The target is a bacterial ribonuclease P protein component: MLPTENRLAKVRDFTLVMTHGIWINGQNITIKVLDLVKNKSYFPKKENTEIFAKQLKIAFTVGLKVSKSAVVRNRIKRQMREVIRLLLKNKRIPSGYFILFVARPSVVGADYAAIQHEVENLLKRAKLLS

The starting design is a 64-residue minibinder: QEEELSPREKAELMMDAFAAFVEEILAEMEEEEGISEEEREEFIEEIEELARKMAKMIERMMNQ

Here is the predicted structure of the unmutated complex.
């Protein structure tokens, strides 16, 4: 359960990440990262540019190609979310980004420790982990 | 590290992520009592627009 301000839940915001984000790929997890400061030209016109660019919003998707079991998909989503929740609590991730975590089918074989290490490694590669 | 995924792999991840996102939001809307018909229609319109944008982007990626 991420803080409400850190949840990427609006279709508009998901659209921005999907259309303008950059892929960073891991073995079991891929992320799409949108640097808000670099992409101010795409902001919704009604938004204050300075305030919008300071947001940090994160989403986690685990699709049917990973598992047809809702129990399995929810477990993986919860594991990725818990890693991020702790990093946010410890102020380890900077503001100014929309981040989408996308599970790859191979993630079904990963335990929590493997998921944690890969999430942290992806963030390090994106220069988003302090 | 973007070059580790083929255009087809990226397209598949995008489609899977899109479907999973839509499913999540629809489930949340069903749990929230009081969602107006206007709010539901707005969500559908936003999803349709996103689908069109993604279709164009996927087409470009798969034709590489």
């Amino acid at each position: 359960m991420l803080p409400t301000e850190n949840r990427l839940a609006k279709v508009r915001d998901f659209t921005l990440v999907m259309t303008h984000g950059i892929w960073i790929n891991g073995q079991n997890i891929t992320i799409k990262v949108l640097d808000l400061v670099k992409n101010k030209s795409y902001f919704p016109k009604k938004e204050n540019t300075e305030i919008f660019a300071k947001q940090l919003k994160i989403a986690f998707t685990v699709g049917l190609k990973v598992s047809k079991s809702a129990v399995v998909r929810n477990r993986i989503k919860r594991q990725m979310r818990e890693v991020i929740r702790l990093l946010l609590k410890n102020k380890r991730i900077p503001s100014g980004y929309f981040i989408l975590f996308v599970a790859r089918p191979s993630v079904v074989g990963a335990d929590y420790a493997a998921i944690q290490h890969e999430v942290e490694n992806l963030l390090k590669r994106a220069k988003l982990l302090s | 590290q973007e070059e580790e995924l083929s255009p087809r792999e990226k397209a598949e991840l995008m489609m899977d992520a899109f479907a999973a996102f839509v499913e999540e939001i629809l489930a949340e809307m069903e749990e929230e009592e009081g969602i107006s018909e206007e709010e539901r229609e707005e969500f559908i319109e936003e999803i349709e627009e996103l689908a069109r944008k993604m279709a164009k982007m996927i087409e470009r990626m798969m034709n590489q």

Two helices of the binder lie against a site built from the target's strands, helices and loops. The site includes nonpolar residues such as Val11, Phe14, Met18, Trp23 and Val102, and basic ones such as Lys65, Arg73, Lys77, Arg81 and Arg104. All structures here are computed, so every binding effect is a prediction, not a measurement.

Each mutant is made from, and compared with, the template, meaning the best design so far. Mutations always refer to the binder.

## Mutant 1: A20S

Problem: Does A20S make the binder less effective at binding the target?

Solution: No, it is predicted to be more effective. Ala20, in the binder's first helix, rests against the target's Thr61. Serine keeps that contact and adds a hydrogen bond to the backbone of the target's Val62. The gain probably comes from supplying a polar partner with little extra bulk. A20S enters the template.

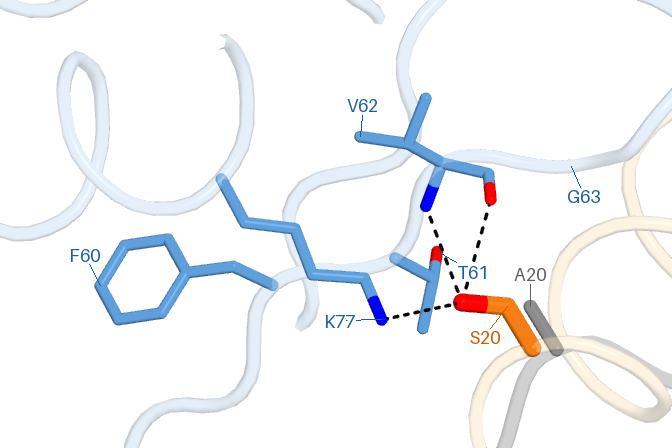
A20S beside the target's Thr61, Val62 and Lys77, with the old side chain gray, the new one orange and target residues blue. Dashes in these pictures mark polar contacts in a single prediction; the text goes by what most predictions agree on, which may be fewer bonds.

## Mutant 2: E24D

Problem: Would you expect E24D to help this binder engage the target?

Solution: No, predicted engagement seems unaffected. Glu24, in the first helix, forms salt bridges with the target's Lys77 and Arg81. The shorter aspartate reaches only Lys77, suggesting that an acid here need not also pair with Arg81. The template keeps Glu24.

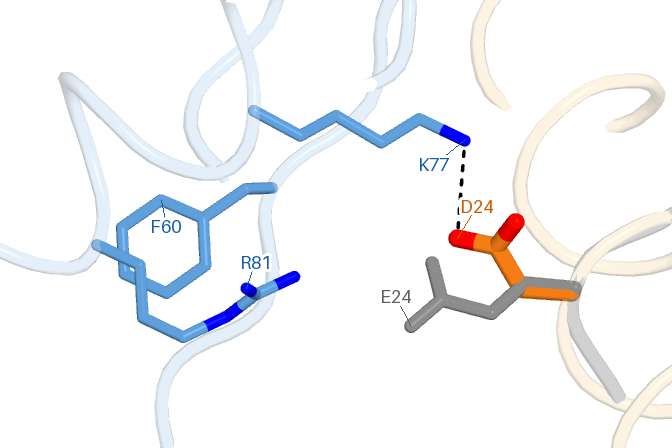
E24D with the target's Phe60, Lys77 and Arg81.

## Mutant 3: Q1H

Problem: Can Q1H be regarded as beneficial for engaging the target?

Solution: No, it is inconsequential in the model. Neither glutamine nor histidine at the binder's N-terminus makes lasting contact with the target, so the change has little to act on. Gln1 stays.

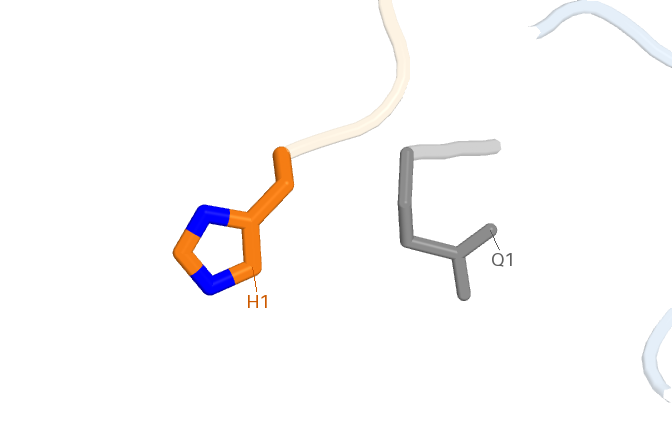
Q1H, with the old binder laid onto the new pose and no target residue close enough to draw.

## Mutant 4: D16F+F43M+E46D

Problem: Is binding diminished in the D16F+F43M+E46D mutant?

Solution: Yes, predicted binding is diminished. In the first helix, Asp16 touches the target's Gly63 and Lys65, whereas phenylalanine touches only Lys65. In the second helix, Phe43 lies against the target's Val11, which methionine merely grazes; position 46 keeps its Val11 contact. Awkward bulk at 16 or thinner cover over Val11 could be responsible, but this mutant cannot separate them. The template is unchanged.

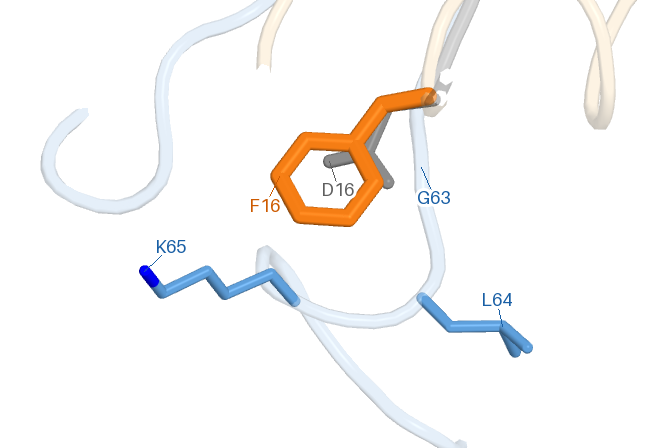
D16F with the target's Gly63, Leu64 and Lys65.

## Mutant 5: E46D

Problem: Should we expect E46D alone to boost binding?

Solution: No, expect no real change. Both acids touch the target's Val11, so the extra length of glutamate seems unimportant. This points toward D16F, F43M or the combination as the source of the previous loss. Glu46 stays.

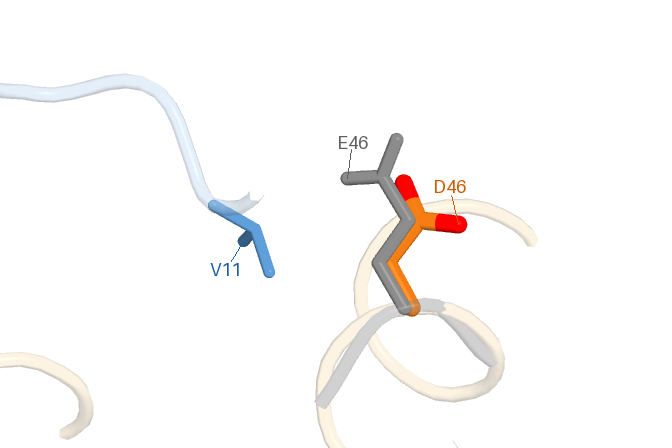
E46D next to the target's Val11.

## Mutant 6: D16A

Problem: Does D16A weaken the binder's hold on the target?

Solution: No, the predicted hold is stronger. Asp16 lies against the target's Gly63 and Lys65, while alanine only brushes Gly63, so the contacts alone do not explain the gain. Alanine favors a helix more than aspartate does, and it may also spare the cost of stripping water from a charge that forms no salt bridge. D16A joins the template.

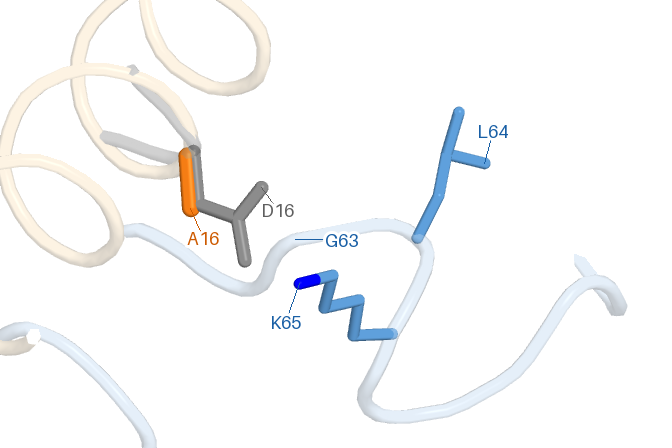
D16A with the target's Gly63, Leu64 and Lys65.

## Mutant 7: F21L

Problem: Would you expect F21L to improve engagement?

Solution: No, it should hinder engagement severely. Phe21, in the first helix, spans the target's Ala9, Val11 and Phe14; leucine reaches only Phe14.

The effects spread. The binder's Ala17 shifts from the target's Val102 to Phe14, Ser20 loses its hydrogen bond to Val62, and Glu23 loses its salt bridge to Arg73. A new bridge from the binder's Glu3 to Arg104 does not compensate. The broad aromatic ring apparently seats the whole helix, and the template retains it.

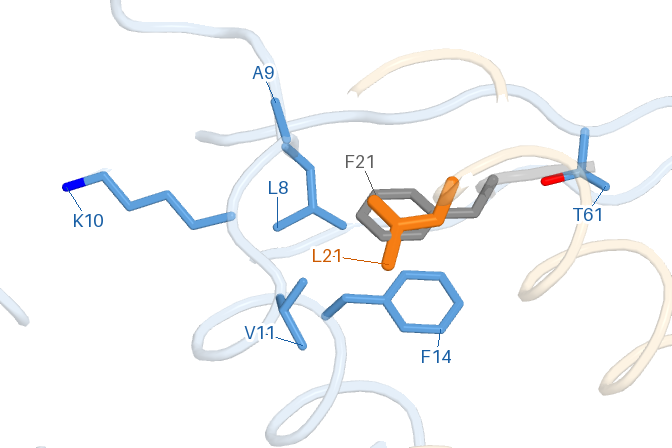
F21L among the target's Ala9, Val11, Phe14 and Thr61.

## Mutant 8: E24D

Problem: Is E24D beneficial now that the template carries Ala16?

Solution: No, its predicted effect is again negligible. Aspartate holds the target's Lys77 and lets go of Arg81, while the binder's Glu23 also pairs with Lys77. Neighboring acids seem able to share this basic patch in more than one way. Glu24 remains.

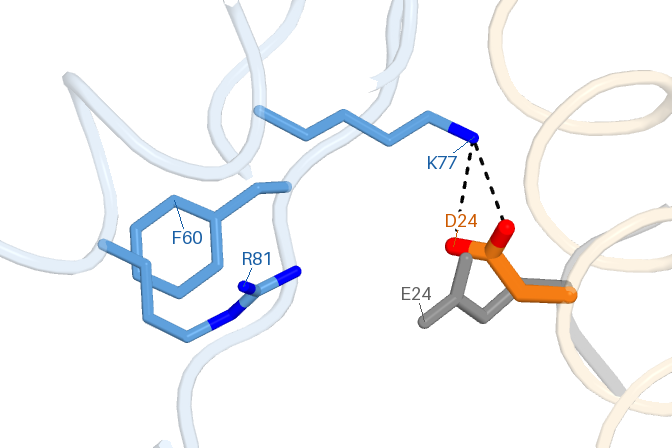
E24D facing the target's Lys77 and Arg81, with Phe60 nearby.

## Mutant 9: Q1H

Problem: Is binding reduced by Q1H on the present template?

Solution: No, computed binding is about the same. As before, neither side chain settles against the target, and Gln1 is kept.

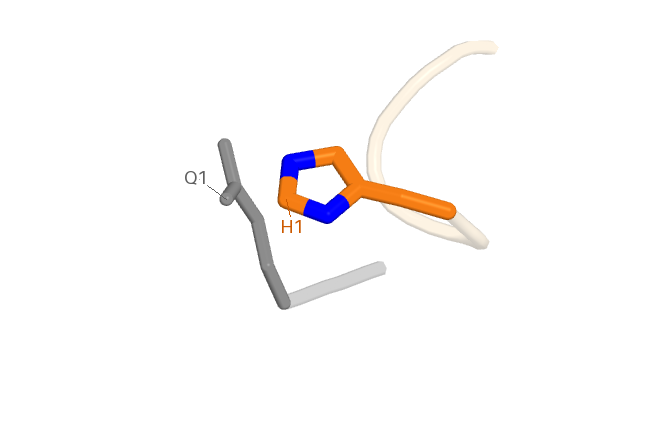
Q1H, with the old binder overlaid on the new pose and no target residue near enough to show.

## Mutant 10: E2P+K53L+M54L

Problem: Should we expect E2P+K53L+M54L to boost binding?

Solution: Yes, the model makes a boost likely. In the binder's N-terminal loop, Glu2 only skims the target's Asn25 and Arg125, whereas proline settles against Gln27. In the second helix, Lys53 hardly meets the target's Thr15 and Thr19, but leucine sits firmly on Thr19. Leu54 takes over methionine's contact with the target's Met18.

Proline may steady the loop, and Leu53 removes a positive charge near a basic protein while adding nonpolar contact. No mutation can take the credit alone, and all three enter the template.

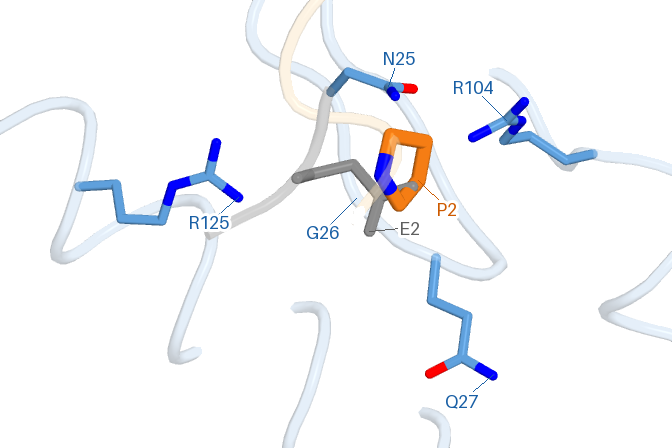
E2P with the target's Asn25, Gln27 and Arg125.

## Mutant 11: A16S

Problem: Does A16S make the binder less effective?

Solution: No, it is predicted to be about equally effective. Where alanine brushes the target's Gly63, serine hydrogen-bonds to its backbone. The binder's Pro2 also gains contact with Arg125, and the backbone of Glu3 bonds to Asn25. Added contacts need not bring a gain, perhaps because a new hydrogen bond replaces one with water. Either small, uncharged residue seems to suit position 16, and Ala16 stays.

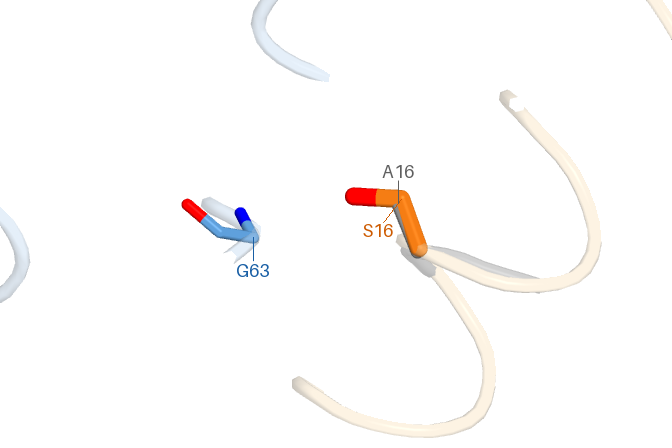
A16S beside the target's Gly63.

## Mutant 12: E12W+L13W+L50Y

Problem: Would you expect E12W+L13W+L50Y to help the binder engage?

Solution: No, expect a large setback. In the first helix, Trp12 touches the target's Lys65 but cannot form the salt bridge that Glu12 makes. Leu13 fits against the target's Trp23, Thr30 and Val102; tryptophan gives up Thr30 and extends to Ala103 and Arg104. In the second helix, Leu50 covers the target's Val11, Phe14 and Thr15, and tyrosine trades Val11 for Met18.

The binder's Glu9, Ala17 and Leu53 also lose hold of Arg104, Val102 and Thr19, respectively. The large rings may prop the surfaces apart, though none is tested alone. The template stands.

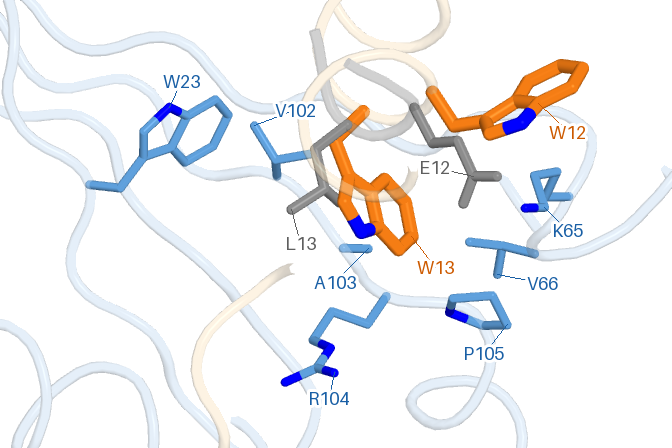
L13W+E12W with the target's Trp23, Lys65, Val102 and Arg104.

## Mutant 13: I25R

Problem: Can I25R be counted as beneficial?

Solution: No, the prediction hardly moves. Ile25, in the first helix, touches the target's Ala9, and so does arginine. Its aliphatic stem can presumably supply that contact while the charge stays in water. Ile25 is kept.

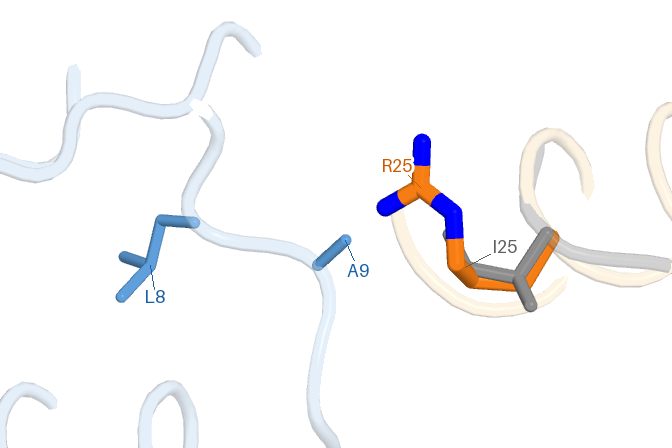
I25R near the target's Leu8 and Ala9.

## Mutant 14: E12D

Problem: Is binding diminished in the E12D mutant?

Solution: No, it is essentially undiminished in the model. Aspartate preserves the salt bridge from Glu12 to the target's Lys65, probably because the flexible lysine can meet an acid of either length. The template keeps Glu12.

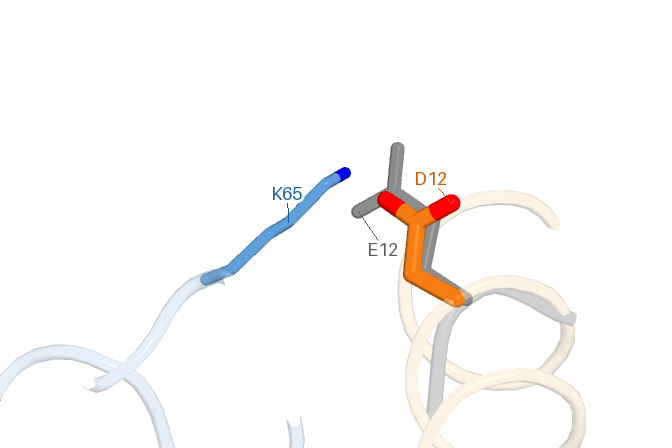
E12D with the target's Lys65.

## Mutant 15: L5V+E9R+L13I

Problem: Should we expect L5V+E9R+L13I to strengthen binding?

Solution: No, expect a steep decline. Leu5, in the N-terminal loop, touches the target's Trp23 and Asn25, but the shorter valine misses Trp23. In the first helix, E9R turns a salt bridge with the target's Arg104 into a meeting of positive charges. Ile13 keeps leucine's partners, Trp23, Thr30 and Val102.

As with F21L, the binder's Ala17 moves from Val102 to Phe14, Ser20 loses its bond to Val62, and Glu23 parts from Arg73. Charge repulsion is a plausible cause, but the other mutations may contribute. None is carried forward.

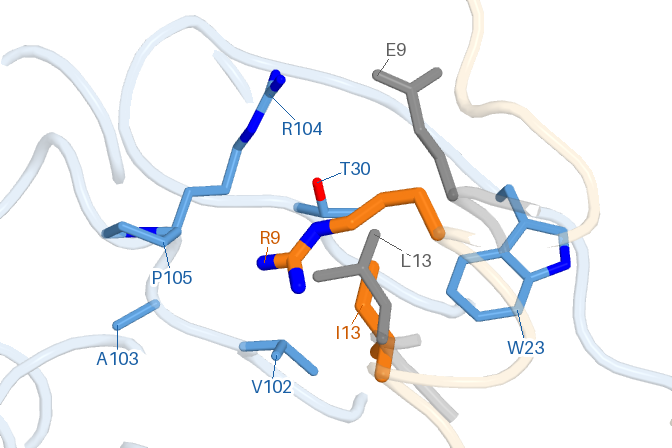
L13I+E9R with the target's Trp23, Thr30, Val102 and Arg104.

## Mutant 16: M57Y

Problem: Does M57Y leave the binder less effective?

Solution: No, the two are predicted to bind about equally well. Tyrosine replaces methionine, in the second helix, against the target's Thr19. The binder's Leu53 loses Thr19 while Ala17 gains contact with Met18, so the changes may offset each other. Met57 stays.

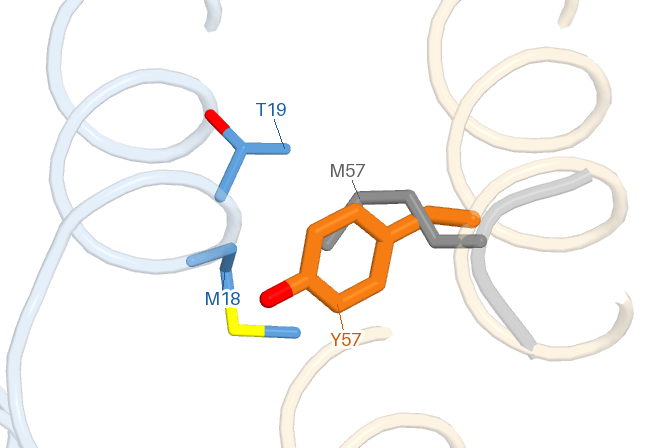
M57Y beside the target's Met18 and Thr19.

## Mutant 17: E12L+A17G+L50T

Problem: Would you expect E12L+A17G+L50T to aid engagement?

Solution: No, it should hinder engagement. Leu12 forfeits the salt bridge to the target's Lys65 and finds no stable partner. Ala17 nestles against the target's Thr61 and Val102, whereas glycine only grazes these and Phe14, and may loosen the first helix. Thr50 hydrogen-bonds to the target's Thr15 but gives up leucine's cover of Val11 and Phe14.

New contacts from the binder's Phe18 to Phe14, and from Phe21 to Leu8 and Lys10, do not make up the difference. Any of the mutations could contribute, and the template is unchanged.

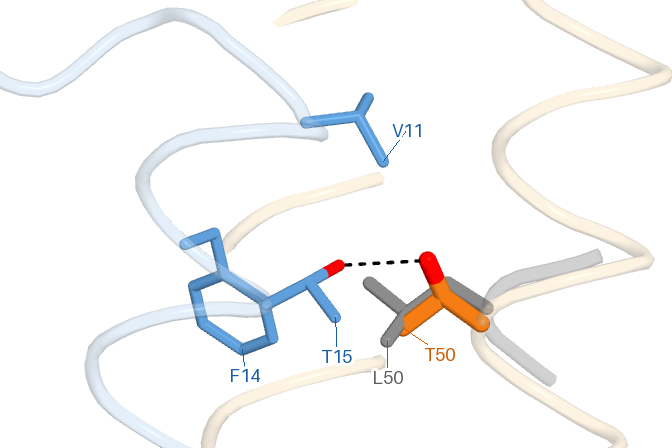
L50T with the target's Val11, Phe14 and Thr15.

## The resulting design

The best design is mutant 10, which carries E2P+D16A+A20S+K53L+M54L and is predicted to bind far better than the start, with a confidently modeled interface.

Its sequence is: QPEELSPREKAELMMAAFASFVEEILAEMEEEEGISEEEREEFIEEIEELARLLAKMIERMMNQ

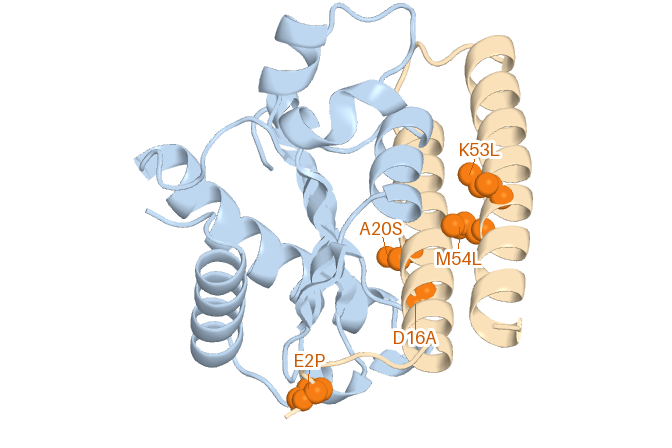
The final complex, with the target pale blue, the binder pale orange and side chains that differ from the start as orange spheres.

## What this target wants

The predictions favor a closely fitted nonpolar core. The binder's Phe21 has the clearest support, with an aromatic ring spanning the target's Ala9, Val11 and Phe14. Leu13 and Ala17 cover the target's strands around Val102, Leu5, Lys10 and Met14 meet Trp23, and Phe43, Ile47 and Leu50 surround Val11. Leucines at 53 and 54, against Thr19 and Met18, are favored together with Pro2.

Near the target's Val62 and Gly63, small uncharged side chains do best: serine at binder position 20, bonding to the Val62 backbone and finally to Lys77 as well, and alanine or serine at 16. Around the core, the favored design pairs acids with the target's bases: Glu9 with Arg104, Glu12 with Lys65, Glu23 with Arg73, and Glu24 with Lys77 and Arg81. Aspartate also serves at 12 or 24, and positions 1, 25, 46 and 57 tolerate the substitutions tried.

The predictions argue most directly against shrinking Phe21 to leucine and against aspartate at 16. On the less certain evidence of combined mutations, they also disfavor a positive charge facing Arg104, losing the acid at 12, large rings at 13, 16 or 50, and trimming the nonpolar side chains at 5, 17, 43 or 50.